# A nanobody against a fungal cytoplasmic protein

Target, a cytoplasmic protein from Pezizomycotina: MSEQESSPNYGRPLTDATLTIRVIKSFEYRTCKNAVLHHLDLTTLTAGELKEKVREHVKTMSGWKVYKNLELDTLKLYTKAQGTKTSNLIINMEDKDDSFVFRDDAKTLAEYGCEHETEISFFNWEAYAAFKANPVEKW

Starting nanobody: EVQLVESGGGLVQAGGSLRLSCAASGSISSISILGWYRQAPGKQRVVVASILSESRTIYSNSVKGRFTISRDNAKNTVYLQMNSLKPEDTAVYYCWLLENLSERYWGQGTQVTVSS

Backbone model:
Amino acid sequence: MSEQESSPNYGRPLTDATLTIRVIKSFEYRTCKNAVLHHLDLTTLTAGELKEKVREHVKTMSGWKVYKNLELDTLKLYTKAQGTKTSNLIINMEDKDDSFVFRDDAKTLAEYGCEHETEISFFNWEAYAAFKANPVEKW
Amino acid sequence: EVQLVESGGGLVQAGGSLRLSCAASGSISSISILGWYRQAPGKQRVVVASILSESRTIYSNSVKGRFTISRDNAKNTVYLQMNSLKPEDTAVYYCWLLENLSERYWGQGTQVTVSS
Repeated sequence: MSEQESSPNYGRPLTDATLTIRVIKSFEYRTCKNAVLHHLDLTTLTAGELKEKVREHVKTMSGWKVYKNLELDTLKLYTKAQGTKTSNLIINMEDKDDSFVFRDDAKTLAEYGCEHETEISFFNWEAYAAFKANPVEKW
Repeated sequence: EVQLVESGGGLVQAGGSLRLSCAASGSISSISILGWYRQAPGKQRVVVASILSESRTIYSNSVKGRFTISRDNAKNTVYLQMNSLKPEDTAVYYCWLLENLSERYWGQGTQVTVSS
């Protein structure tokens, strides 16, 4: 019965979504590891809450040893199932003036336009800024 | 199960202050995130403030500099100190607790009314 909604959103609703968080260790060496988070309510979960829970995940779970000392402070949209895409293997650089960066920790993920199967990069701002400033350092 | 009880709401004149309390009972972890959201009549609920850890808090831009969130872990209580209140702050204020990314609990709310 409810499958007849004809919604363009064929995935899970915003109140029960899956996100992939791409935790970046190194931009230069393109090193990252994914955390897949299930059953999220994107209409209530804020960027600040997401950052804190991912930091806790990195500190406590096996397989994250080399990531534990990173100063993770910045979320940036990587891809969405609908719309936003990139061919960059480590971080989305298709935006202007870092418009894909989640700058307000009090905003919900739905307010940032996240949906089911959105991928978000999580990294250190200073490392990112340094990478952007010298993108042609390696020919 | 976790129960959240808000208190401290009421009627106050613009420019005044209120302190909201939210006591959590039941079993909660030390890494739980506590916070407040509010809902004005006919409006969508909005996040007001969260205390993420001992050193990390977030505030909405509309309350930054006027509201302060704090936590007493010994009492399992979160507080919202609301200063320089404006009529726009009139809402039902709800405490919430985020135990993990998929488990959020809320209180029943406390009314705050700011008269001009």

The site centred on a helical stretch of the target bearing Gly48, Glu49, Glu52, Lys53, Arg55, Glu56 and Lys59. Flanking it were a strand, Leu37 to Leu40, and loops carrying Thr44 to Thr46 and Asp104 to Ala106. Numbering is sequential along each chain, with no antibody scheme, and all swaps are in the nanobody. Every structure and outcome here was predicted by computation, and none was measured in an assay.

## The CDRs along the helix

The grip of the L52Y, S53H, L98F variant on the target was predicted to loosen greatly. The binder's Leu52 had rested against the target's Gly48, Glu49 and Glu52, and Leu98 against Glu49. Aromatic rings may have crowded the helix, but no reliable pose emerged to show it.

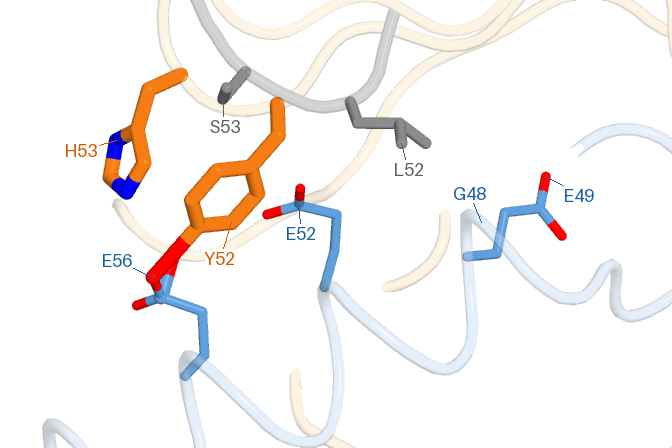
L52Y and S53H beside the target's Gly48, Glu49, Glu52 and Glu56, with old side chains gray, new ones orange and target residues blue. Each close-up shows one of several predicted models, with close polar atoms joined by dashes; the text goes by what most predictions agree on, which may be fewer bonds.

According to the model, S50Y, L52M, L98Q and S102D together sharply decreased binding. They altered three binder positions near the target's Glu49 and one against His39. The variant could not be placed with confidence, leaving the cause open.

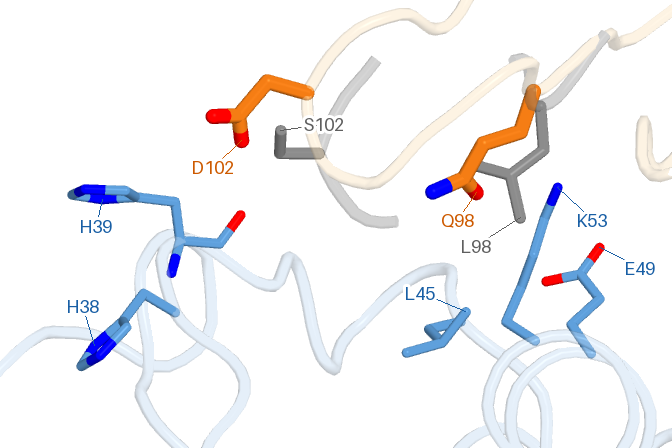
L98Q and S102D laid onto the earlier pose, near the target's His38, His39, Leu45, Glu49 and Lys53.

The I31L, S53D, S102F variant was expected to associate far less readily than the starting design. The binder's Ile31 had hydrogen-bonded through its backbone to the target's Lys53, while Ser53 grazed Glu52. An aspartate there might have been repelled, though the pose was too uncertain to tell.

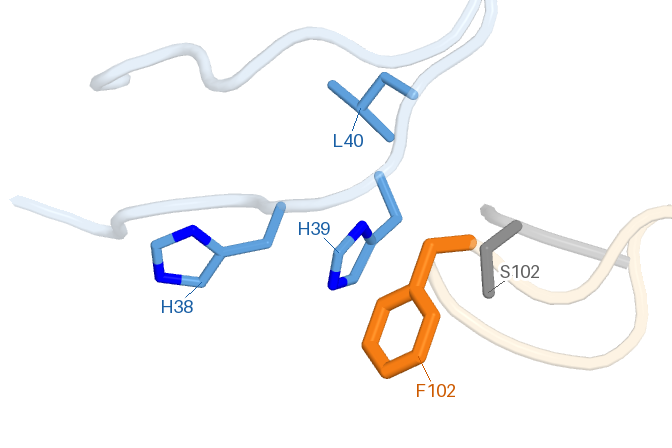
S102F beside the target's His38, His39 and Leu40.

The set L52S, S102R and R104N was predicted to enhance affinity, and it was carried forward. The binder's small Ser52 lay against only Glu52 of the target, Arg102 merely brushed Lys53, and Asn104 gave up the arginine's bonds to Glu49 and Thr44. The pose shifted, and the binder's framework Tyr37 now hydrogen-bonded to Glu49 and the Thr44 backbone. This reseating may have outweighed the losses, but no single swap could be credited.

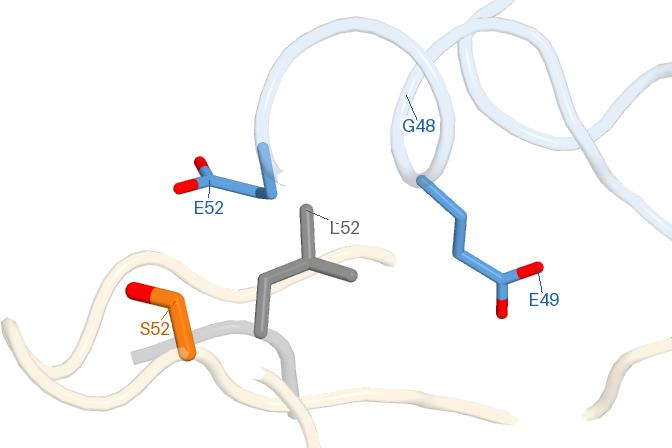
L52S beside the target's Gly48, Glu49 and Glu52.

## Around the target's Glu49

With S52N, S55G, N100D and N104R, the modelled grip loosened relative to the best design so far. The binder's Arg104 recovered its salt bridge to the target's Glu49, and Asn52 hydrogen-bonded to Glu52. However, the pose moved again and Tyr37 lost its bonds, suggesting that the tyrosine's arrangement was worth more than the salt bridge.

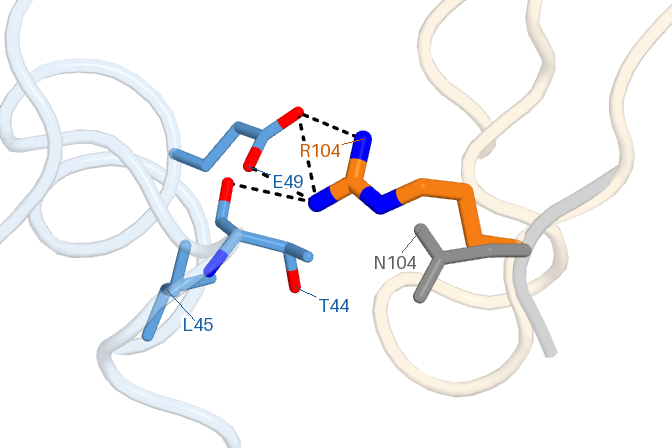
N104R, with the old binder laid onto the new pose, near the target's Thr44, Leu45 and Glu49.

The model had S50A, L98Q and N100Q strongly decreasing binding, with no dependable pose. Alanine removed the binder's Ser50 hydroxyl, by now hydrogen-bonded to the target's Glu49, and glutamine replaced a leucine that lay against Lys53. Either loss could have mattered.

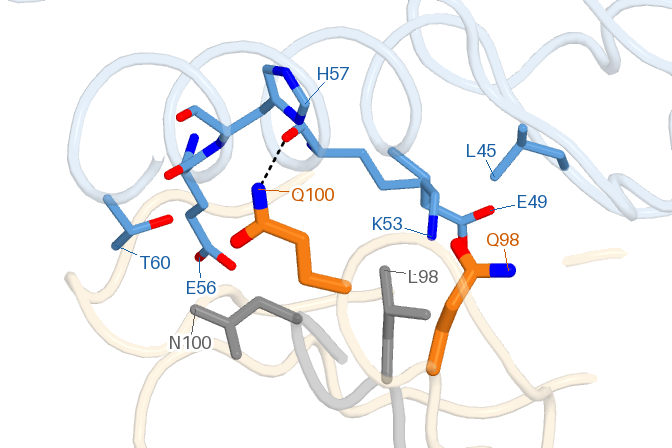
N100Q and L98Q near the target's Leu45, Glu49, Lys53, Glu56, His57 and Thr60.

The W96R variant was predicted to associate much less readily than the best design so far. The binder's Trp96 had packed against the target's Glu49. Arginine formed a salt bridge instead, and Tyr37 lost its packing on Thr44. The broad, rigid ring apparently supported this region in a way that a complementary charge could not.

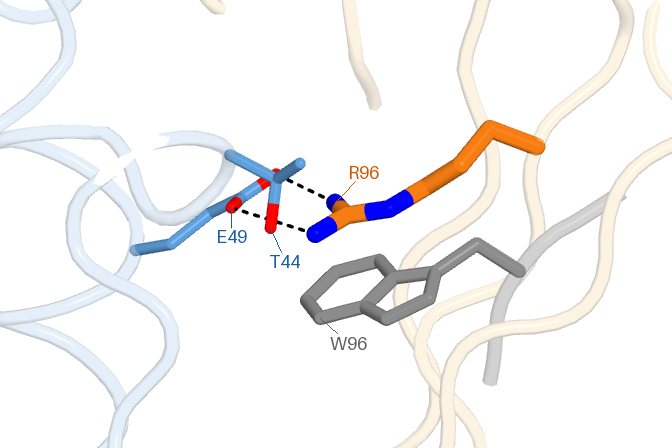
W96R beside the target's Thr44 and Glu49.

## The loops near the target's Lys53 and Glu56

E99G was computed to be affinity-enhancing and was kept. The binder's Glu99 had no lasting contact in this pose, whereas Gly99 hydrogen-bonded through its backbone to the target's Lys53. The binder's Arg102 also settled against His39, and Trp106 against Thr44. Glycine's conformational freedom probably let CDR3 fit more closely.

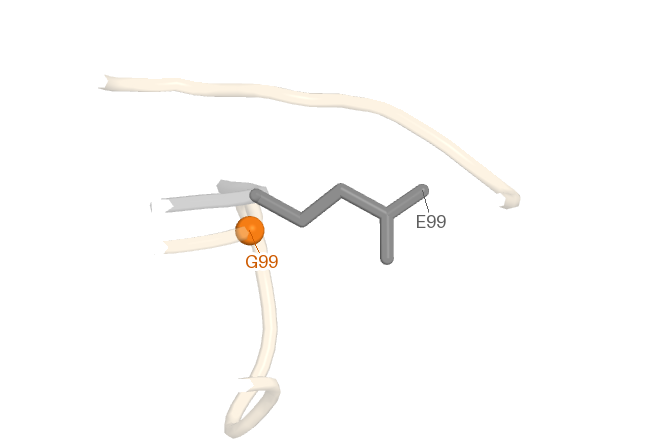
E99G, with no target residue close enough to be drawn.

Adding I31G tightened the predicted grip, and this swap too was retained. The binder's Ile31 no longer held the target steadily, and Gly31 only skimmed Glu56, while the binder's Arg56 lost its packing on Arg55. These contacts did not explain the gain.

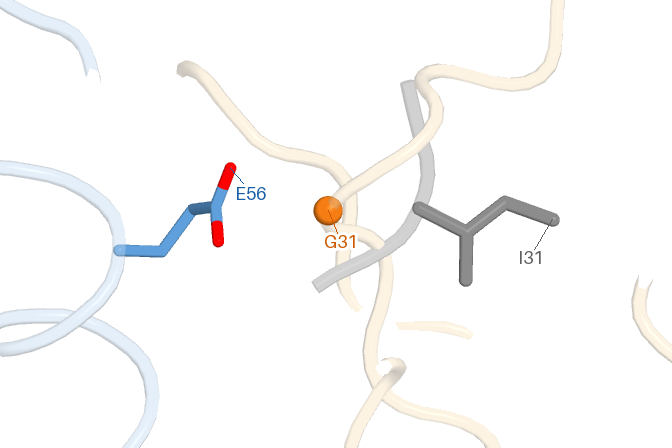
I31G, with the old binder laid onto the new pose, near the target's Glu56.

In the model, G31P, S53D and R102Q left binding about the same, so they were not adopted. The binder's Pro31 packed on the target's Glu56, and Gln102 exchanged the arginine's contact with His39 for hydrogen bonds to Lys53 and the His38 backbone. Lost packing by the binder's Ile33 and Ile58 may have offset these gains.

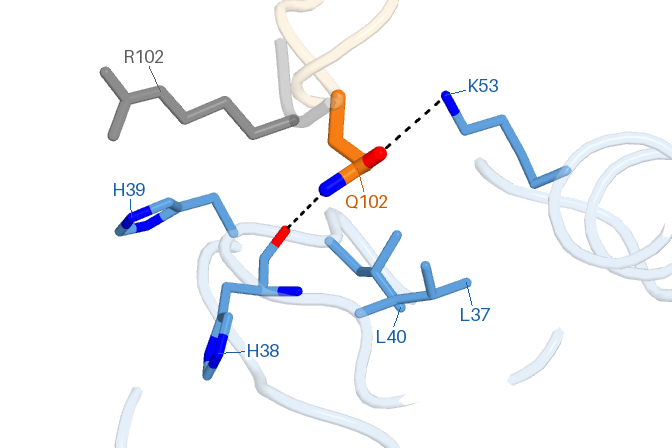
R102Q beside the target's Leu37, His38, His39, Leu40 and Lys53.

## CDR2 and the edge of the strand

The S50H variant was expected to associate far less readily than the best design so far. The binder's Ser50 had both touched and hydrogen-bonded to the target's Glu49. No trustworthy pose was found with histidine, whose ring was plausibly too large for the space.

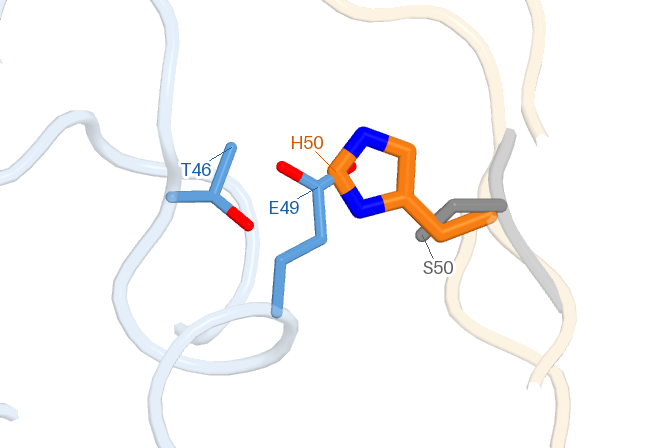
S50H laid onto the earlier pose, near the target's Thr46 and Glu49.

Together, S50N, Y59F and R102E were predicted to be strongly affinity-reducing. The binder's Asn50 kept the hydrogen bond to the target's Glu49, and Glu102 reached the His38 backbone. Yet the binder's Ile58, Trp96 and Trp106 lost packing on Glu49, Leu45 and Thr44, respectively. Hydrogen bonds evidently did not make up for a poorer fit nearby.

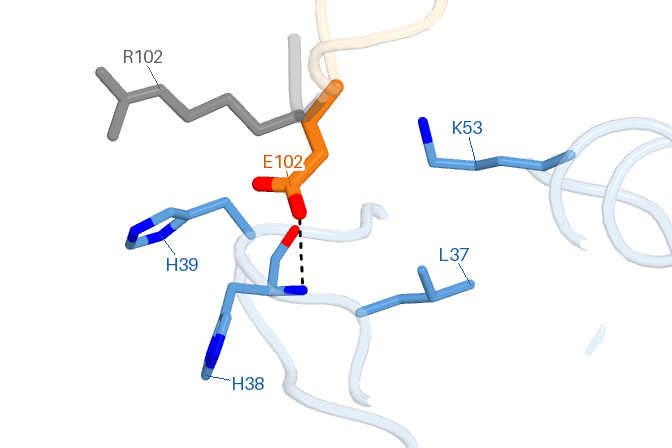
R102E beside the target's Leu37, His38, His39 and Lys53.

The computed grip of the S50N, S52T, L101Y variant loosened markedly, and its pose was unresolved. All three side chains grew, including those replacing the binder's serines against the target's Glu49 and Glu52. Crowding was a possible cause.

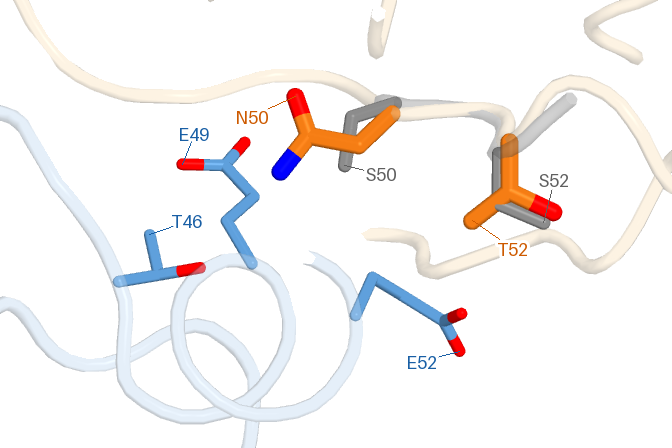
S50N and S52T laid onto the earlier pose, near the target's Thr46, Glu49 and Glu52.

According to the model, I58V, N100D, L101E and R102N increased binding, giving a new best design so far. The binder's Val58 let go of the target's Glu49 but stayed against Gly48, Asp105 and Ala106. Asp100 preserved a backbone bond to Lys53, and Glu101 only grazed the strand. Asn102 packed on Leu40 and hydrogen-bonded to Lys53 and the His38 backbone. That bridge may have helped, although glutamine had made similar contacts in a variant with no net gain.

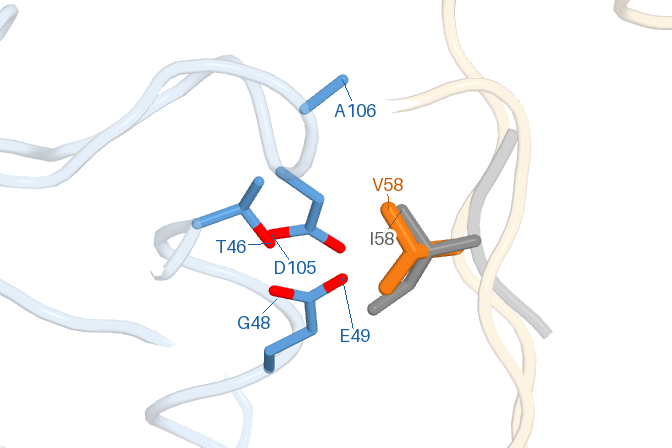
I58V beside the target's Thr46, Gly48, Glu49, Asp105 and Ala106.

## Contacts along the helix face

The R56Y variant was predicted to associate less readily than the best design so far. The binder's Arg56 had formed a salt bridge with the target's Glu52, despite lying near the like-charged Arg55. Tyrosine kept only the packing on Glu52, so the bridge seemed to be worth the nearby repulsion.

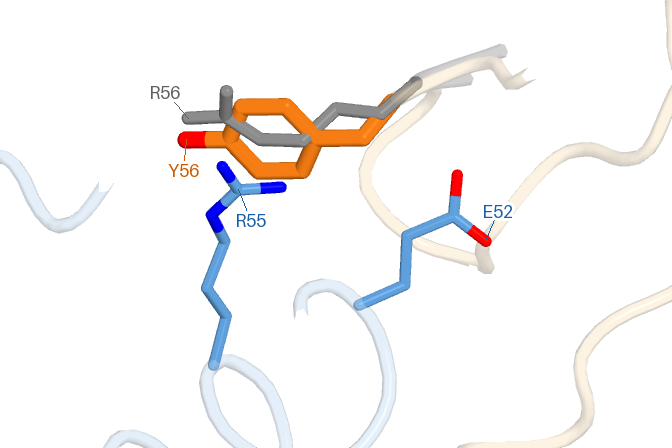
R56Y beside the target's Glu52 and Arg55.

The combination I33N, S52N and G99Q was computed to reduce affinity steeply, leaving no convincing pose. It replaced the binder's hydrophobic Ile33, which lay against the target's Glu49 and Lys53, enlarged the serine bonded to Glu52, and removed the flexible glycine. Their separate effects remained unknown.

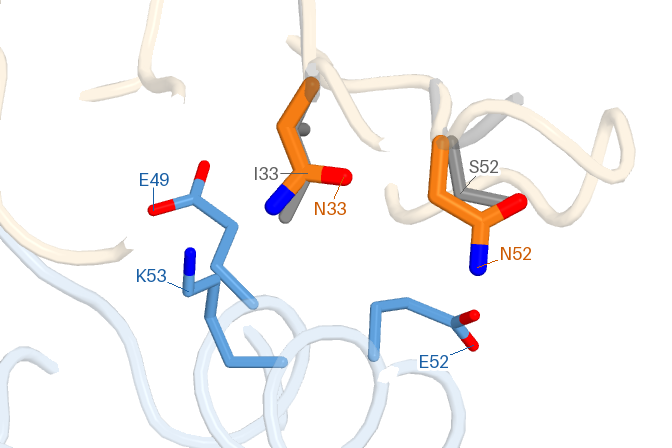
I33N and S52N laid onto the earlier pose, near the target's Glu49, Glu52 and Lys53.

With V58T, G99R and N102G, the predicted grip loosened greatly. The binder's more polar Thr58 retained only the target's Asp105, while Arg99 and Gly102 lost their predecessors' hydrogen bonds to Lys53. The bonds from position 102 to His38 and from Ser50 to Glu49 also vanished, so the damage appeared to span the interface.

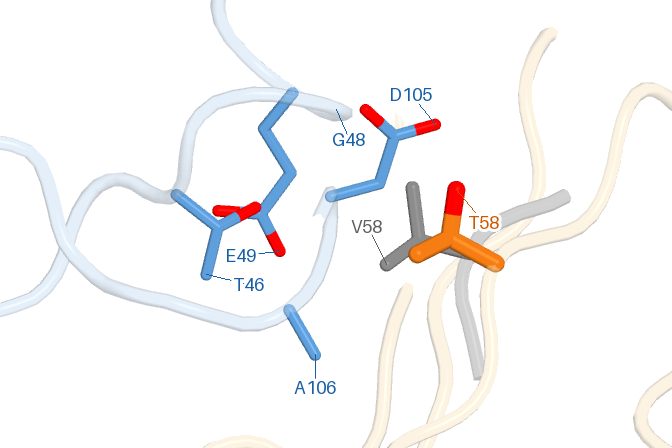
V58T beside the target's Thr46, Gly48, Glu49, Asp105 and Ala106.

## The interface as a whole

The best design overall carried I31G, L52S, I58V, E99G, N100D, L101E, S102N and R104N. It was predicted to bind far better than the starting nanobody, and its interface was modelled with confidence.

Its sequence: EVQLVESGGGLVQAGGSLRLSCAASGSISSGSILGWYRQAPGKQRVVVASISSESRTVYSNSVKGRFTISRDNAKNTVYLQMNSLKPEDTAVYYCWLLGDENENYWGQGTQVTVSS

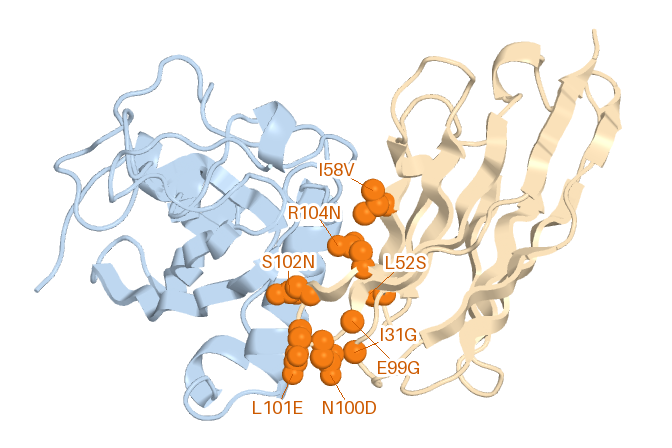
The whole final complex, with the target pale blue, the binder pale orange and side chains that differ from the start as orange spheres.

The predictions favored a close fit around the target's Glu49, with hydroxyl groups from the binder's Tyr37 and Ser50 and hydrophobic packing from Ile33 and Trp96. The target's Glu52 was suited by a small polar residue at binder position 52 and an arginine at 56. Its Lys53 was held by Leu98, the backbone of Gly99 and Asp100, and a short amide at 102 that also reached the strand. A compact hydrophobic residue at 58 covered the target's Gly48 and Ala106, and glycine was preferred to isoleucine at 31.

The predictions argued against a bulky residue at binder position 50 and against removing Arg56 or Trp96. Less certainly, because those swaps came in groups, they disfavored enlarging Ser52 or Gly99 and replacing Leu98. Above all, they did not favor a new salt bridge to the target's Glu49 at the expense of Tyr37's contacts.